# An antibody against hydroxymyristoyl-ACP dehydratase

A glutamate projects from a loop of the target, hydroxymyristoyl-ACP dehydratase from a Gammaproteobacteria bacterium, into a cluster of side chains on an antibody's heavy chain. Every structure and binding outcome here is a prediction from a modelled interface, with nothing measured.

Target: MVNDSVNLRVAVSHPCFPGHFPGNPIVPGVVILDMVTENILARYPGCRISGFPKVKFLSPLSPDIEFLLTWEERPDGDIDFYCDTENLRLVQGRIRLDKTR

Starting antibody Fv: VH: EVQLQESGPSLVKPSQTLSLTCSVTGDSISIKHLSWIRKFPGNKLEYMGYIEGNGSTKYHPSLKSRISITRDTSKNQHYLQLSSVTTEDTATYYCANLLRGYWGEGTLVTVSA VL: DIVLTQSPATLSVTPGDSVSLSCRASQSVENRLHWYQQKSHESPRLLIKYASIRESGIPSRFSGSGSGTDFTLSINSVETEDFGMYFCQQTQDQLSTFGGGTKLEIK

That glutamate is E86. Target residues have no prefix, while H: and L: mark the antibody's heavy and light chains, each numbered sequentially. Every step mutates the baseline, the best design so far.

## The CDR loops and the target's N-terminus

What would you expect from H:N54D+H:N97P+L:E30F+L:N31S? Expect far weaker binding, and the starting design stays. L:E30 forms a salt bridge with R89 that phenylalanine cannot make, while the three asparagines only graze the target. Proline could also distort CDR-H3, but the variant has no reliable pose and no single mutation can be blamed.

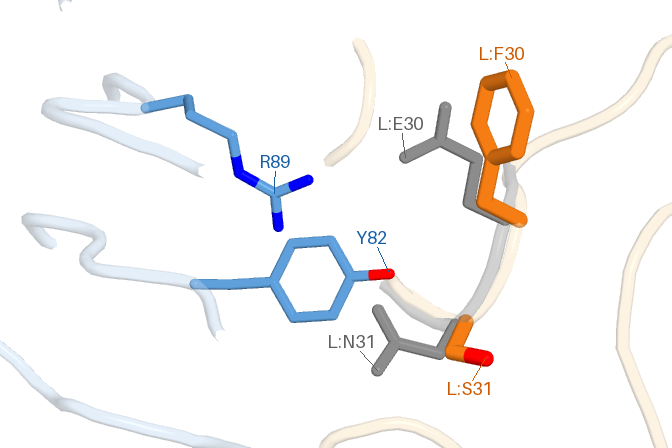
L:N31S and L:E30F are laid onto the earlier pose near Y82 and R89, with old side chains gray, new ones orange and target residues blue. These views use one predicted model apiece and draw its polar contacts as dashes; a bond that most other predictions lack is treated as absent in the text.

How does L:I53L fare? It is predicted to fare better, and becomes the baseline. Isoleucine at this CDR-L2 position rests on N3 and T70, whereas leucine lies against V2, D4 and S5. Branching farther from the backbone may fit the target's N-terminal stretch better.

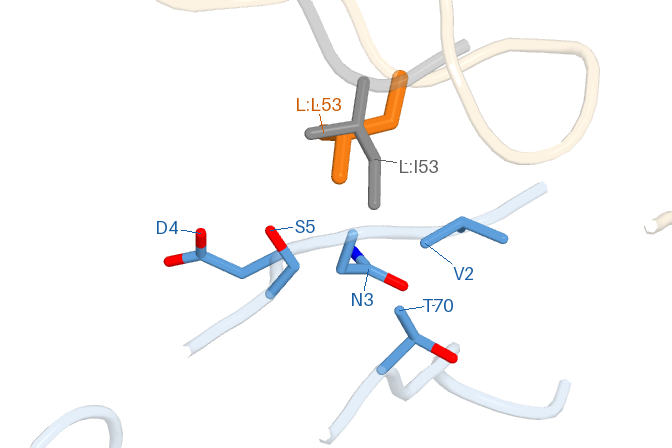
L:I53L is shown with V2, N3, D4, S5 and T70.

Does H:I31V gain or lose affinity? Neither, in the prediction, so it is set aside. Neither side chain at this CDR-H1 position makes lasting contact with the target, which probably explains why losing a methyl group matters little.

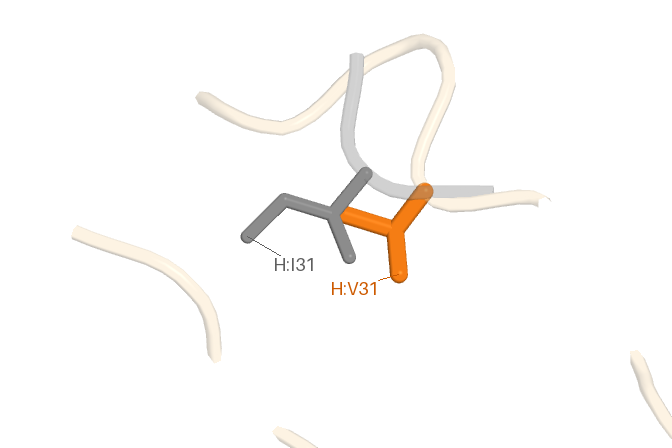
H:I31V is shown with no target residue close enough to draw.

## The heavy chain around E86

Is H:S35Y predicted to be an improvement? No, it is a large step backward and is dropped. The small serine in CDR-H1 hydrogen-bonds to E86, and the variant finds no dependable pose. Tyrosine also has a hydroxyl, but its ring is probably too bulky for this space.

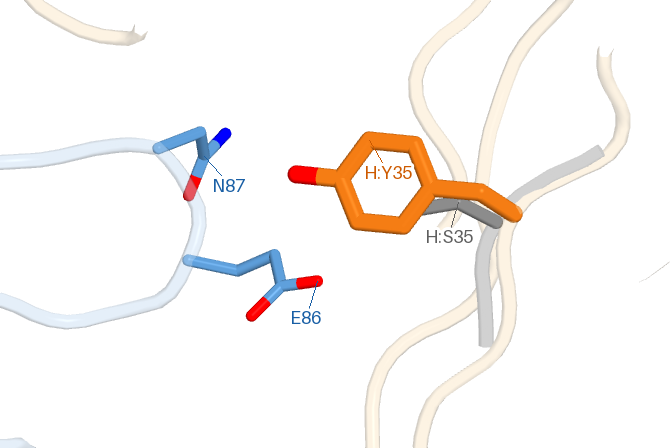
H:S35Y is shown with E86 and N87.

Does H:I31V+H:L99R+L:E30D+L:L53I strengthen the hold? No, predicted binding is far weaker, and the baseline stays. Arginine puts a charge where H:L99 nestles against E66, F67 and E86. Aspartate shortens the side chain that reaches R89, and L:L53I undoes the earlier gain. With no trustworthy pose, their shares of the loss cannot be separated.

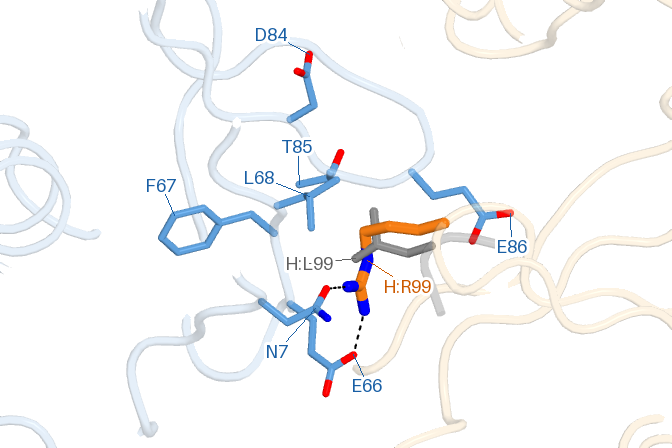
H:L99R is shown with N7, E66, F67, L68, D84, T85 and E86.

Is H:E52M expected to keep, gain or lose binding? It is likely to lose binding, and is not kept. The CDR-H2 glutamate only brushes L88, and methionine makes no lasting contact. E86 also loses its hydrogen bonds from H:Y47 and the H:L99 backbone, suggesting an indirect effect on how the chains sit together.

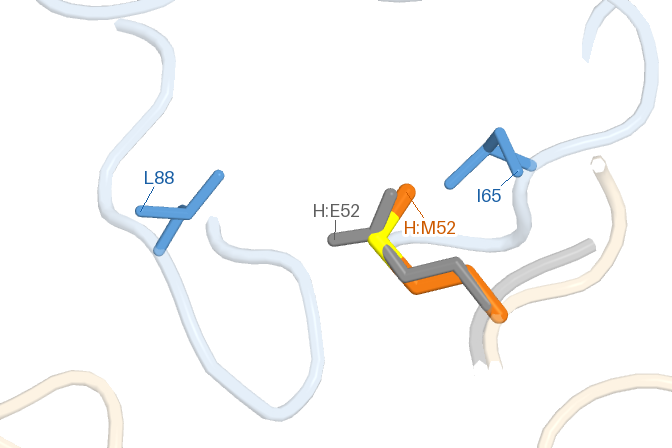
H:E52M is shown with I65 and L88.

What should we expect from H:H33N? Expect weaker binding, so histidine stays. Its ring lies against E86 and hydrogen-bonds to N87, while the smaller asparagine scarcely reaches E86. The H:Y47 and H:L99 bonds to E86 disappear, as does the packing of H:R100 on E66. A new bond from L:N31 to R89 apparently cannot compensate.

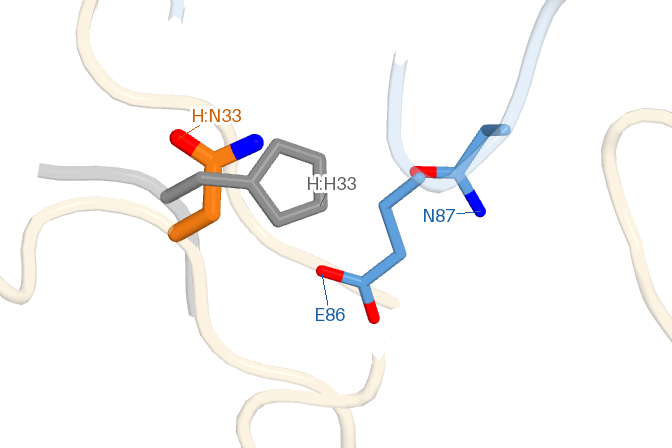
H:H33N is shown with E86 and N87.

How does H:Y50T compare with the baseline? It is predicted to fare worse, and is discarded. The CDR-H2 tyrosine leans on N87, whereas threonine hydrogen-bonds to E86. H:H33 switches its bond from N87 to E86, which loses its bonds from H:Y47 and H:L99. Despite new contacts with I65 and R89 elsewhere, the ring's support of N87 seems worth more.

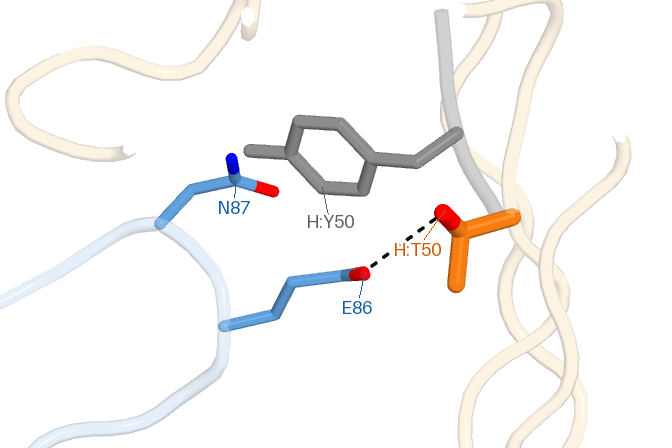
H:Y50T is shown with E86 and N87.

Does H:L99Q lose or gain affinity? It loses predicted affinity, so leucine remains. Leucine in CDR-H3 packs against E66, F67 and E86. Glutamine keeps the backbone bond to E86, touches F67 and T85, and adds hydrogen bonds to the backbone of D84 and E86. These may not repay the cost of burying an amide where a nonpolar side chain fits.

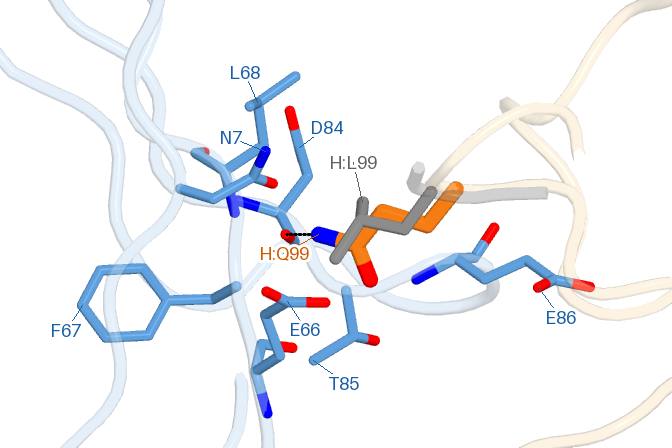
H:L99Q is shown with N7, E66, F67, L68, D84, T85 and E86.

## The light chain around D84

Is L:Y50F a predicted improvement? No, it is roughly equal and is not adopted. This CDR-L2 tyrosine covers V2, L68 and T70 and hydrogen-bonds to D84. Phenylalanine gives up that bond but packs against L68, T70 and D84. Elsewhere, contacts with I65 and R89 appear and H:R100 packing on E66 fades. The ring seems to matter more than its hydroxyl.

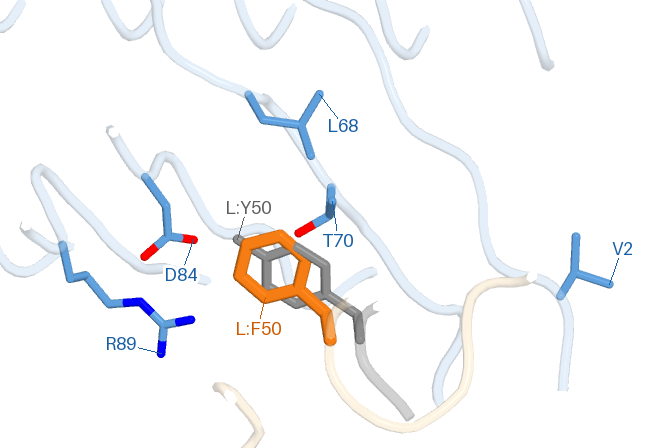
L:Y50F is shown with V2, L68, T70, D84 and R89.

Does H:G53T+L:N31D+L:R32H+L:S52Y tighten binding? No, the predicted hold is far weaker, and the baseline stands. Histidine is poorly suited to replace the salt bridge from L:R32 to D84, and aspartate adds negative charge near E72. Larger residues replace H:G53 beside I65 and L:S52, which bonds to the V2 backbone. No convincing pose emerges, so each is only a possible cause.

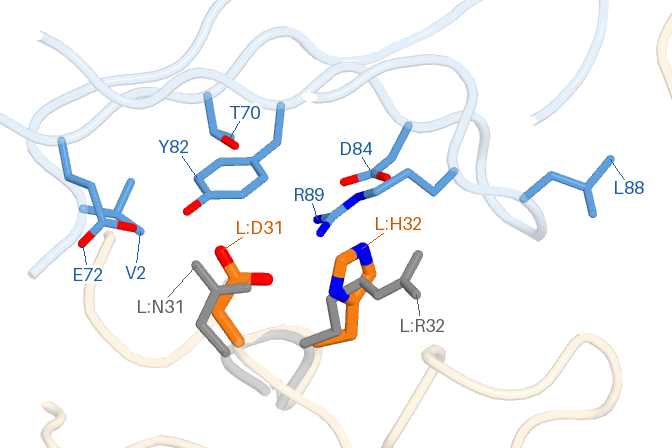
L:R32H and L:N31D are laid onto the earlier pose with V2, T70, E72, Y82, D84, L88 and R89.

## CDR-H3, CDR-H1 and CDR-L3

Should H:R100W keep, gain or lose binding? It is expected to lose binding, and arginine is retained. Arginine both packs against E66 and forms a salt bridge with it. Tryptophan touches N7 and E66 but has no charge, so the missing salt bridge is the likely cost.

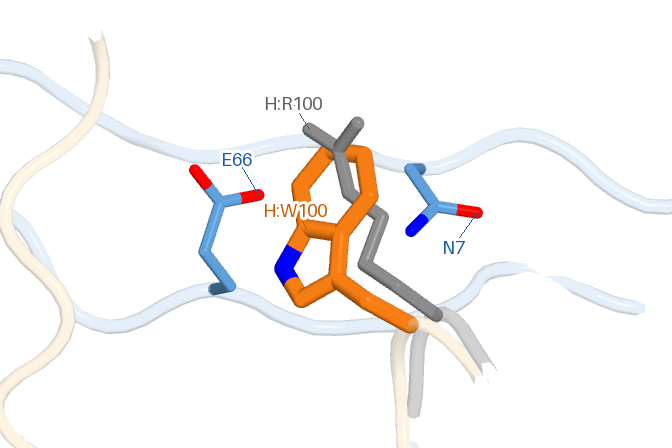
H:R100W is shown with N7 and E66.

What would you expect from H:S30A+H:I31V+L:T91S+L:Q94E? Expect stronger binding, and all four enter the baseline. L:E94 keeps the glutamine's backbone bond to N87 and its packing on L88, though it no longer packs on N87. The slight contact of H:30 shifts from R9 to E66, L:91 still grazes E86, and H:31 stays clear. Nearby, H:I29 gains packing on R9 and H:L99 on T85, while the H:L99 backbone bond to E86 goes. No single mutation can take the credit, and H:I31V alone made little difference earlier.

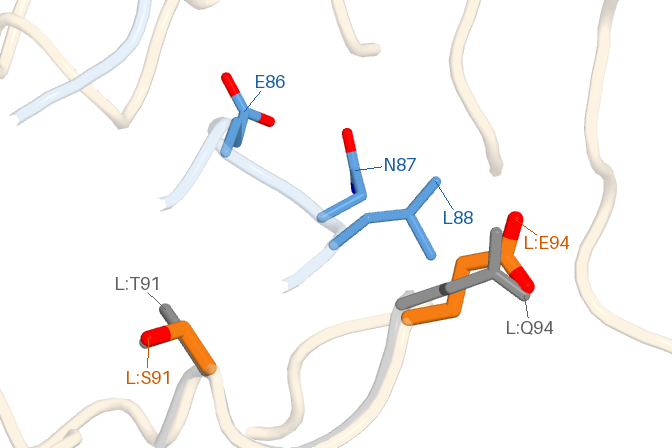
L:Q94E and L:T91S are shown with E86, N87 and L88.

How does H:L34G fare? It is predicted to fare better, and is carried forward. Neither residue has a lasting target contact, so the contacts do not explain the gain. Glycine might let its neighbours H:H33 and H:S35 settle differently around E86.

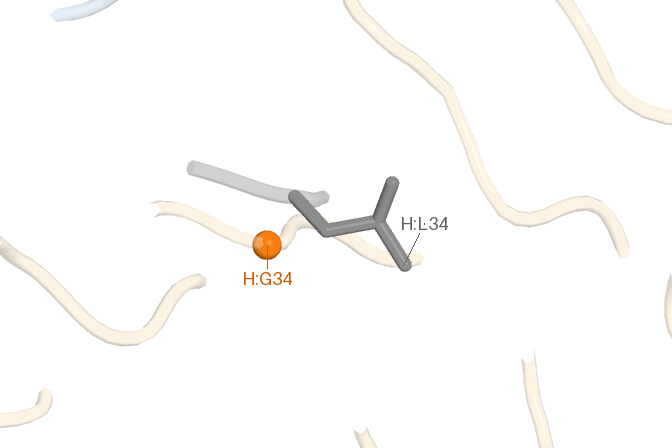
H:L34G is shown with no target residue near enough to draw.

Does H:L99I gain or lose affinity? Predicted affinity stays about level, so leucine remains. Isoleucine keeps the packing on E66, L68, T85 and E86, missing only F67. Either branched, nonpolar side chain appears to suit this spot.

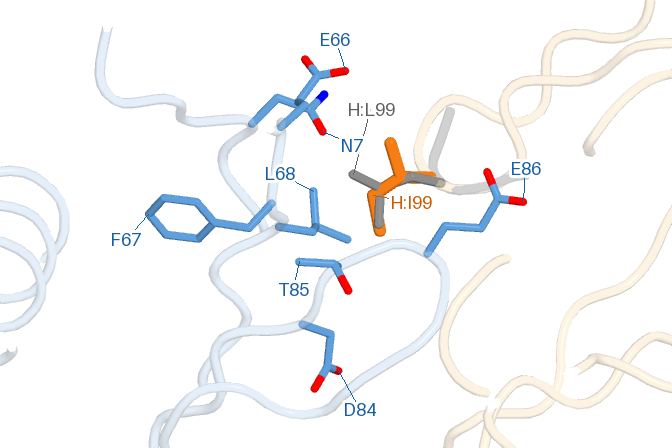
H:L99I is shown with N7, E66, F67, L68, D84, T85 and E86.

## What the target wants from a binder

The best design carries H:S30A+H:I31V+H:L34G+L:I53L+L:T91S+L:Q94E. It has a confidently modelled interface and is predicted to bind far better than the start.

Final antibody Fv: VH: EVQLQESGPSLVKPSQTLSLTCSVTGDSIAVKHGSWIRKFPGNKLEYMGYIEGNGSTKYHPSLKSRISITRDTSKNQHYLQLSSVTTEDTATYYCANLLRGYWGEGTLVTVSA VL: DIVLTQSPATLSVTPGDSVSLSCRASQSVENRLHWYQQKSHESPRLLIKYASLRESGIPSRFSGSGSGTDFTLSINSVETEDFGMYFCQQSQDELSTFGGGTKLEIK

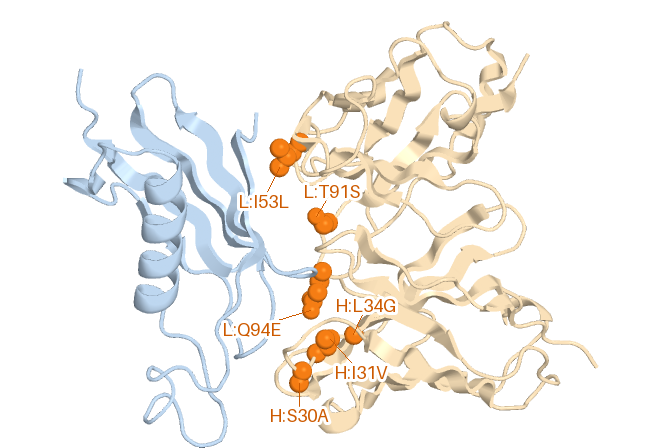
The final complex shows the target in pale blue and the binder in pale orange, with side chains that differ from the start as orange spheres.

The predictions favor enclosing E86 and N87 with a small hydroxyl at H:35, histidine at H:33 and tyrosine at H:50, supported by hydrogen bonds from H:Y47 and the H:L98 backbone. They favor leucine or isoleucine at H:99, an aromatic ring at L:50 over L68 and T70, and leucine at L:53 against the N-terminus. Glutamate at H:52 and glycine at H:34 are preferred despite little or no direct contact.

Around this core, the models pair opposite charges: H:R100 with E66, H:K32 with D64, H:D27 with R9, L:R32 with D84 and L:E30 with R89. Of these, only H:R100 is tested alone. The predictions argue against removing its charge, adding bulk at H:35, shrinking the rings at H:33 and H:50, or trading the nonpolar fit at H:99 for extra hydrogen bonds.